The target is a zinc finger CHC2-type domain-containing protein from Alphaproteobacteria bacterium BRH_c36.

Target sequence: MVRAMKRTTTMTVLDNIKASVPIDIALAHYGITLKVSGNRLTGVCPIHHGSNKRAFVVSADRRAWYCFGDCRRGGSVLDLVMTLENCSLSEAGDRLADRYGVKP

Starting minibinder: SKKMKKLIKEMDKAFKKAAKSKNPKKKRKYAEEFQEALDEFMEIYYELMELAKKGGGGKISKEELKEVEENYEEQFDIMLKMAGILFGQFQ

Backbone model:
């Protein structure tokens, strides 16, 4: 492995993760299942765990999420793992790549 | 509805201002404007979904509510992606 190419490969891996790992698949790792609502997914927010069963919403293409409840956070699958596992972007990328077989 | 279309325009304008701003205070201000419009849009959207489940409630048919829902599905998805960009931690 050539270390000098890692910067370009790292950005490519992060883009591949966002393209390859749907948010609902990532949530299944934590035992979380969302309900289908039209073409989107909804459920209780896995971050703040409030009582609103429609607070956490995942886009139709499963690439974006947002919480309308107390935490008011959103982002990509990378943001989700960073938040749920309290880790850095680099760590989230490594974990998702290992977990789902995303190639550098 | 006419209110939902107004909110979509407000969200688009706020998103563009937030994305263009290099000043952290202005960026946060515009993101908050986007969030307020999104919250109101969501309230209206879910109220329409509840009416659709009840068969329309007399003023609007079940088929008409379904058409409105379908017309705003794509817009809602776009707004979720904008929210992800504004409120995500990934740079």
């Amino acid at each position: 492995m050539v270390r000098a190419m890692k910067r370009t490969t790292t950005m490519t891996v992060l883009d591949n993760i966002k393209a390859s790992v749907p948010i609902d698949i990532a949530l299944a790792h934590y035992g979380i299942t969302l309900k289908v609502s039209g073409n989107r997914l909804t459920g209780v927010c896995p971050i703040h765990h409030g009582s609103n069963k429609r607070a956490f919403v995942v886009s139709a293409d499963r690439r974006a999420w947002y919480c309308f409840g107390d935490c008011r956070r959103g982002g990509s699958v990378l943001d989700l793992v960073m938040t749920l596992e309290n880790c850095s972007l680099s760590e989230a990328g490594d974990r998702l790549a290992d977990r789902y077989g995303v190639k550098p | 509805s006419k209110k939902m279309k107004k909110l979509i325009k407000e969200m688009d304008k706020a998103f563009k201002k937030a994305a263009k701003s290099k000043n952290p205070k202005k960026k946060r201000k515009y993101a908050e404007e986007f969030q307020e419009a999104l919250d109101e849009f969501m309230e209206i959207y879910y109220e329409l979904m509840e009416l659709a489940k009840k068969g329309g409630g007399g003023k609007i048919s079940k088929e008409e509510l379904k058409e409105v829902e379908e017309n705003y599905e794509e817009q809602f998805d776009i707004m979720l992606k904008m929210a992800g960009i504004l409120f995500g931690q990934f740079q």

All structures and binding outcomes here are computed predictions, not measurements.

## Mutant 1: D39H

Asp39, on the binder's second helix, starts out in a salt bridge with target Arg72. Replacing it with histidine is expected to enhance affinity greatly, and this mutant becomes the incumbent, the design to beat. His39 hydrogen bonds to target Tyr66 and rests against Tyr66, Phe68 and Arg72, while binder Glu36 takes over the salt bridge. A polar ring probably suits this aromatic patch better than a carboxylate does.

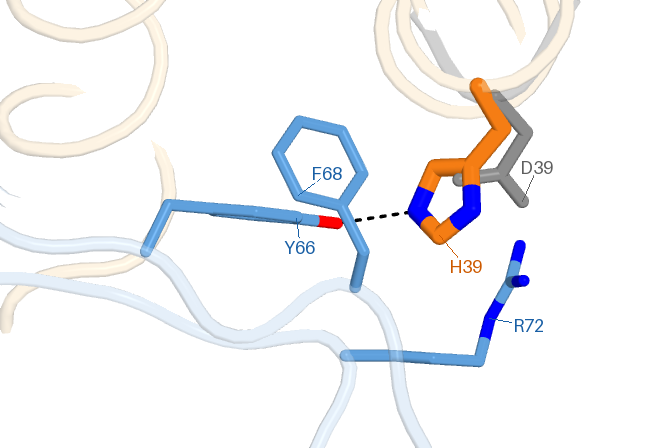
D39H with target Tyr66, Phe68 and Arg72, showing the old side chain in gray, the new in orange and target residues in blue. In every panel, a dashed line is a polar contact in that particular model; the text counts only contacts that most of the models share.

## Mutant 2: K81I

Lys81, on the binder's third helix, pairs with target Asp61. With isoleucine there, computed binding is essentially unchanged, so the incumbent stays. Ile81 only grazes target Ser59, Asp61 and Ala64. The lost salt bridge seems to be worth little, as is common when water competes for both charges.

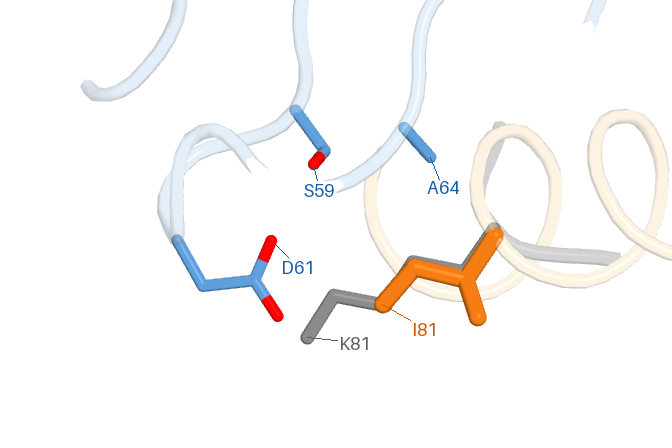
K81I beside target Ser59, Asp61 and Ala64.

## Mutant 3: K81E+F90W

This pair reverses the charge facing target Asp61 and enlarges Phe90, a binder loop residue that touches target Leu89 and hydrogen bonds through its backbone to Asp79. Computed binding goes down sharply. Glu81 has no salt bridge, and Trp90 keeps the Leu89 contact without the backbone bond. Since merely removing the lysine is tolerated, the likelier causes are an acid near Asp61 or the bulkier ring, but the two cannot be separated.

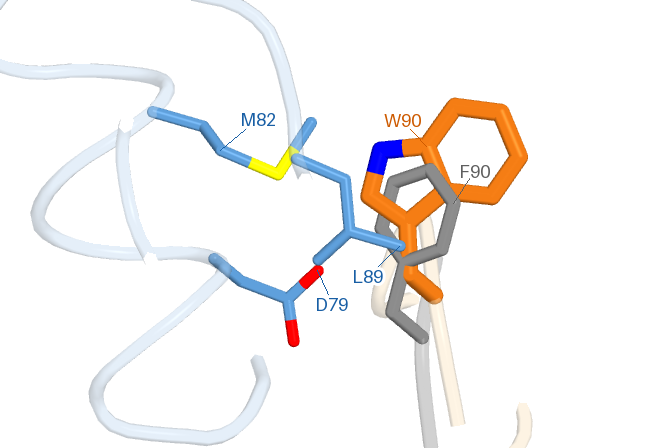
F90W with target Asp79, Met82 and Leu89.

## Mutant 4: M42H+E73D

Binder Met42, on the second helix, lies against target Phe68, while Glu73, on the third, touches target Asn39 and hydrogen bonds to its backbone. The double mutant is predicted to bind more tightly, and both substitutions carry forward. His42 retains the Phe68 contact, and Asp73 engages target Arg40 through a salt bridge and a hydrogen bond from its own backbone. The shorter acid may be better placed for that arginine, though either substitution could account for the gain.

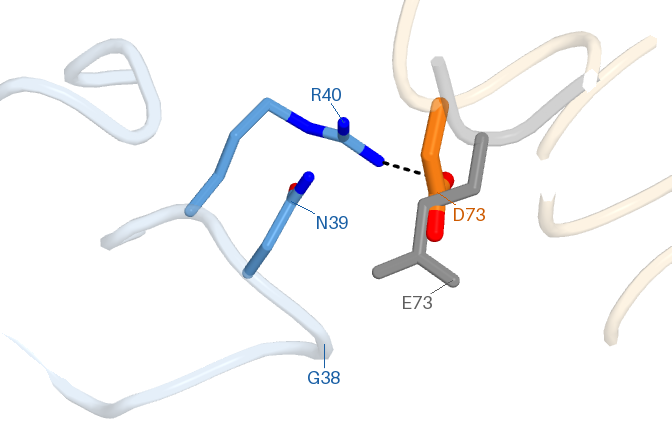
E73D alongside target Gly38, Asn39 and Arg40.

## Mutant 5: L80F

Leu80, on the binder's third helix, sits against target Val57, Ser59 and Phe68. With phenylalanine, computed binding goes up, giving a new incumbent. The binder settles into a different position, with Phe80 on target Ala64, Gly74 and Gly75. Binder His42 gains a hydrogen bond to the backbone of target Arg54, and binder Glu69 reaches target Gly38 and Asn39. Alanine and glycine leave a shallow surface that a flat ring can plausibly cover well, although the wider rearrangement may also contribute.

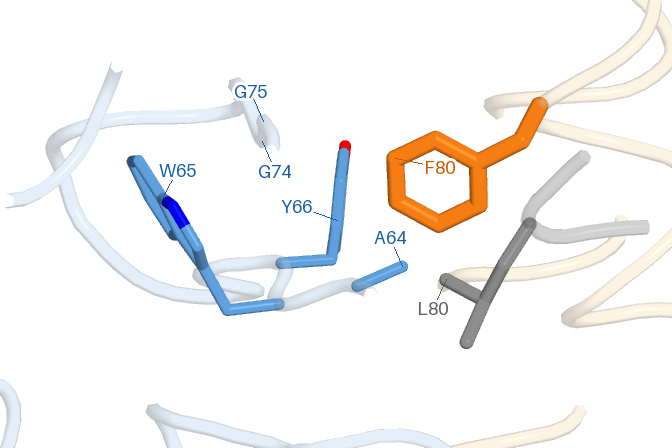
L80F, with the old binder laid onto the new pose, near target Ala64, Trp65, Tyr66, Gly74 and Gly75.

## Mutant 6: F90N

Binder Phe90 now rests on target Gly75. Swapping it for the smaller, polar asparagine is expected to reduce affinity, so Phe90 stays. Asn90 contacts target Leu89 instead, and neighboring binder Gln91 loses its backbone hydrogen bonds to target Lys18 and Asp79. The phenyl ring may help hold the tail where those bonds can form.

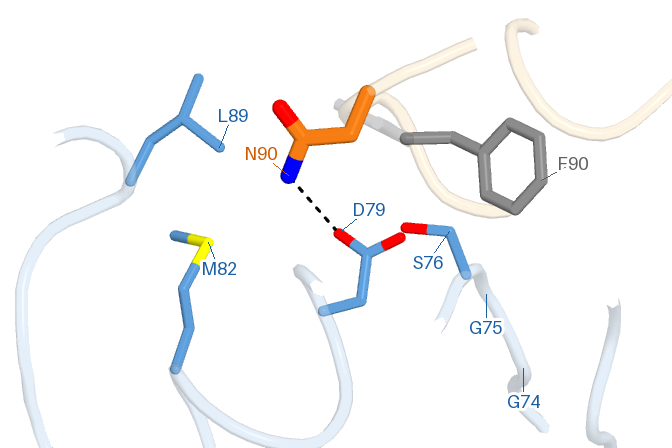
F90N with target Gly74, Gly75, Ser76, Asp79, Met82 and Leu89.

## Mutant 7: H42R+D77E

Binder His42 touches target Arg54 and Phe68 and bonds to the Arg54 backbone, whereas Asp77, on the binder's third helix, has no stable partner. This mutant is predicted to bind much more weakly. Arg42 preserves the backbone bond and the Phe68 contact, and Glu77 just brushes target Ser59 and Ala60. Binder Glu69, however, lets go of target Gly38, Asn39 and Arg40. A positive charge beside Arg54 could be unfavorable, but D77E may share the blame.

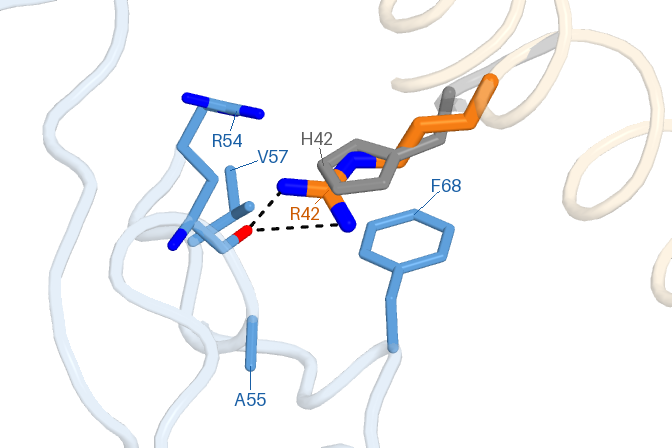
H42R among target Arg54, Ala55, Val57 and Phe68.

## Mutant 8: Q35F

Gln35, on the binder's second helix, hydrogen bonds to target Tyr66 and the backbone of Arg72. Computed binding goes down steeply when it becomes phenylalanine. Phe35 leans on Tyr66 but can form neither bond, and binder Phe87 loses its own contact with that tyrosine. The site apparently needs the amide's hydrogen bonds more than extra hydrophobic surface.

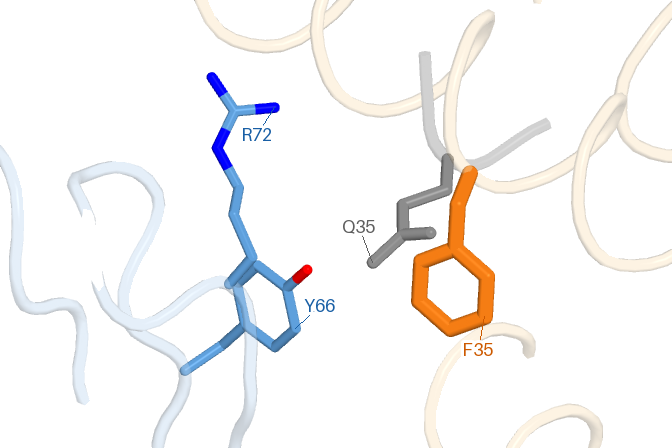
Q35F next to target Tyr66 and Arg72.

## Mutant 9: H42D

Here an acid replaces binder His42, which contacts target Phe68 and bonds to the backbone of Arg54. The substitution is expected to reduce affinity substantially. Asp42 does form a salt bridge with Arg54 and still touches Phe68, but the backbone bond is gone. Binder Gln35 and Glu36 also lose their bonds to target Arg72, as does binder His39 to target Tyr66. A new charge pair seems poor compensation for disturbing this network along the helix.

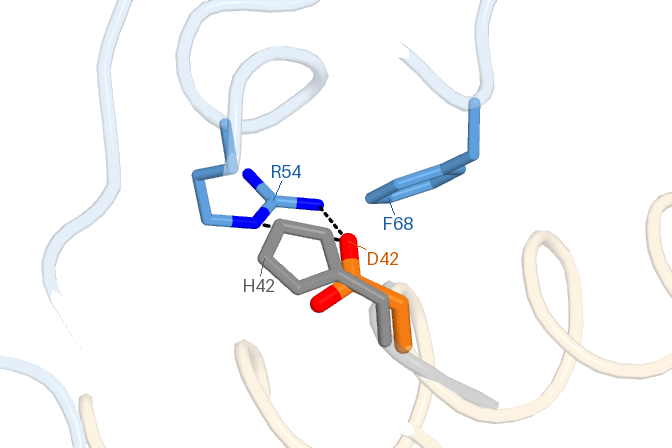
H42D, with the old binder laid onto the new pose, beside target Arg54 and Phe68.

## Mutant 10: Q35M+F80Y

These substitutions remove the binder amide that bonds to target Tyr66 and Arg72, and add a hydroxyl to the ring covering target Ala64, Gly74 and Gly75. The result is predicted to bind far more weakly. Met35 touches Tyr66 without hydrogen bonding, and the binder moves, placing Tyr80 on target Val57, Ser59 and Tyr66. Losing Gln35 could be enough, judging by Q35F, so the tyrosine's own effect remains uncertain.

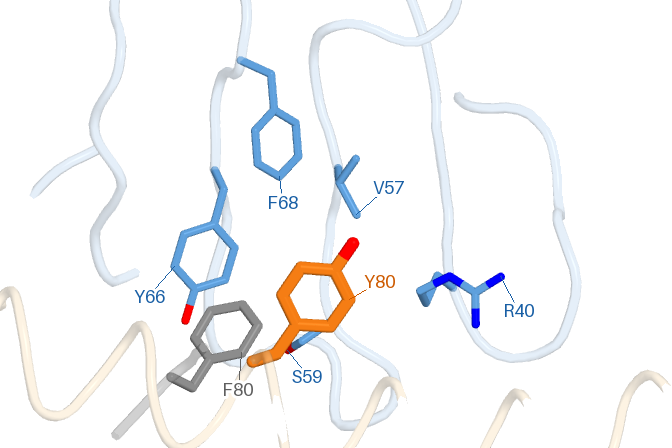
F80Y, with the old binder laid onto the new pose, near target Arg40, Val57, Ser59, Tyr66 and Phe68.

## Mutant 11: E50S

Glu50, on the binder's second helix, forms a salt bridge with target Arg54. Serine leaves computed binding about level, and the incumbent is retained. Ser50 makes no lasting contact with the target, which suggests that this charge pair, like the earlier one at position 81, is dispensable.

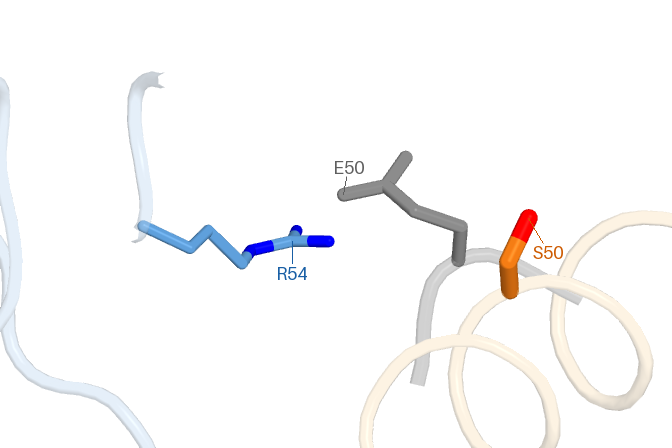
E50S with target Arg54.

## Mutant 12: F80S

Serine removes the binder ring that lies over target Ala64, Gly74 and Gly75. Computed binding goes down. Ser80 scarcely reaches Ala64, and binder Phe90 comes away from Gly75. Together with L80F, this supports the idea that the shallow patch is best covered by a broad, nonpolar side chain.

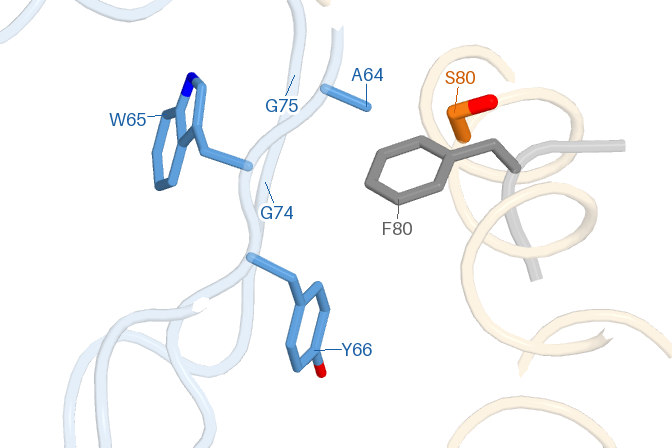
F80S facing target Ala64, Trp65, Tyr66, Gly74 and Gly75.

## Mutant 13: Y46V+G88A

Tyr46, on the binder's second helix, lies against target Arg54, while Gly88, in the binder's terminal loop, has no consistent target contact. The pair is expected to enhance affinity, and this mutant becomes the incumbent. Val46 still touches Arg54, Ala88 still has no partner, and binder Gln89 now meets target Met82. The contacts do not clearly explain the gain. Alanine might restrict a flexible tail, but neither substitution is tested alone.

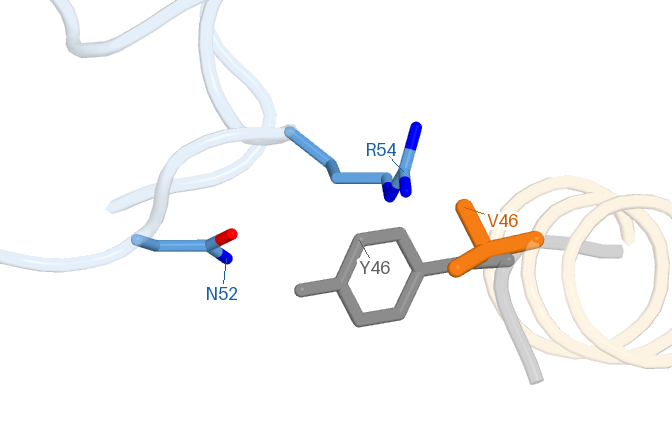
Y46V near target Asn52 and Arg54.

## Mutant 14: L38F+F80L

Leu38, on the binder's second helix, touches target Phe68. It grows to phenylalanine, while binder Phe80, over the target's alanine and glycine patch, reverts to leucine. Computed binding goes down by a wide margin. Phe38 meets target Tyr66 and Phe68, and the binder repositions, with Leu80 back on target Val57 and Ser59. The bond from binder His42 to target Arg54 disappears. Undoing L80F probably costs something, though this pair cannot show how much.

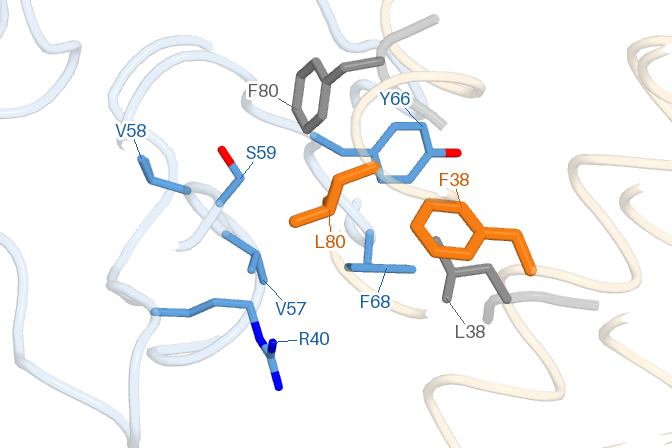
L38F+F80L, with the old binder laid onto the new pose, near target Arg40, Val57, Val58, Ser59, Tyr66 and Phe68.

## Mutant 15: L38F

Now binder Leu38, against target Phe68, is enlarged on its own. This mutant is also predicted to bind much more weakly. Phe38 keeps the Phe68 contact, but binder His42 loses its bond to target Arg54, Val46 parts from that same arginine, and Phe80 leaves target Gly74. The ring is thus harmful in the model even with Phe80 present, perhaps because its bulk pushes other contacts out of register.

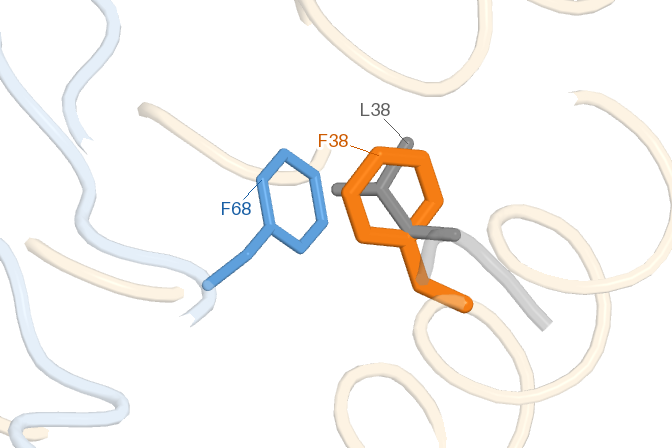
L38F against target Phe68.

## Mutant 16: M82R

The binder's own Met82, on its third helix, makes no regular contact with the target. Arginine there is expected to reduce affinity markedly. Arg82 finds no target partner either, yet the binder shifts, losing the bond from His42 to target Arg54 and the salt bridge from Glu69 to target Arg40. The effect looks indirect, possibly a disturbance in how the binder's helices fit together.

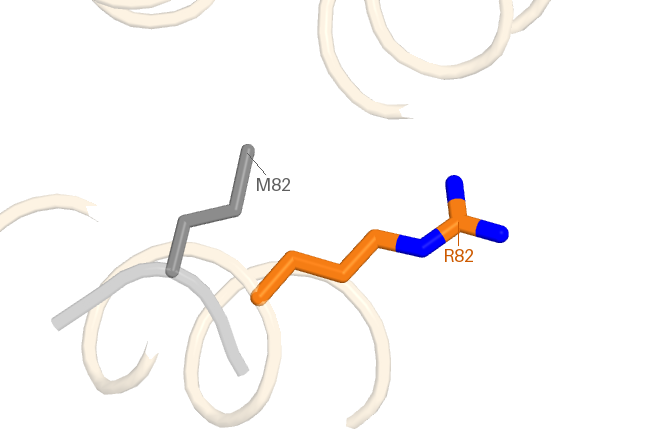
M82R, with the old binder laid onto the new pose and no target residue close enough to draw.

## The resulting design and what the predictions favor

The best design overall is mutant 13, which carries D39H+M42H+Y46V+E73D+L80F+G88A. It has a confidently modeled interface and is predicted to bind much more tightly than the starting design.

Final sequence: SKKMKKLIKEMDKAFKKAAKSKNPKKKRKYAEEFQEALHEFHEIYVELMELAKKGGGGKISKEELKEVEENYDEQFDIMFKMAGILFAQFQ

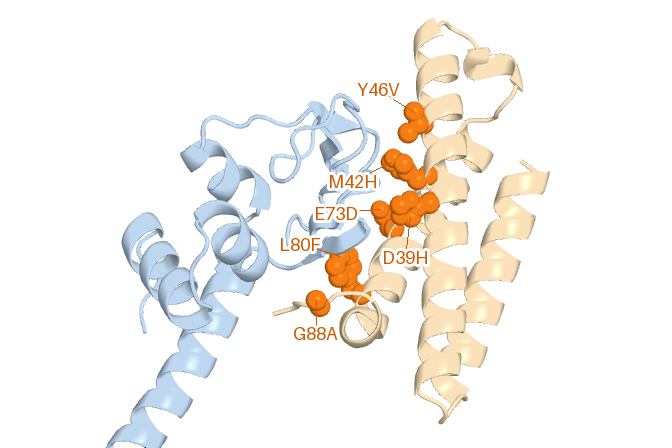
The final complex, with the target in pale blue, the binder in pale orange and side chains that differ from the start as orange spheres.

The predictions favor a binder that meets target Tyr66, Phe68 and Arg72 with both close packing and hydrogen bonds. On the second helix, that means an amide at 35, leucine rather than phenylalanine at 38, and histidines at 39 and 42, with His39 the clearest single gain. On the third helix, they favor phenylalanine at 80 over target Ala64, Gly74 and Gly75. Binder Phe76 also contacts the aromatic patch, and acids at 69 and 73 pair with target Arg40, though their individual contributions are untested. In the tail, phenylalanine is preferred to asparagine at 90.

The predictions argue against nonpolar replacements for binder Gln35, aspartate and possibly arginine at 42, a small polar residue at 80, and arginine at 82, even though that position lies outside the interface. The salt bridges from binder positions 50 and 81 appear to matter little, so a charge pair is a poor reason to give up a well-placed ring or hydrogen bond.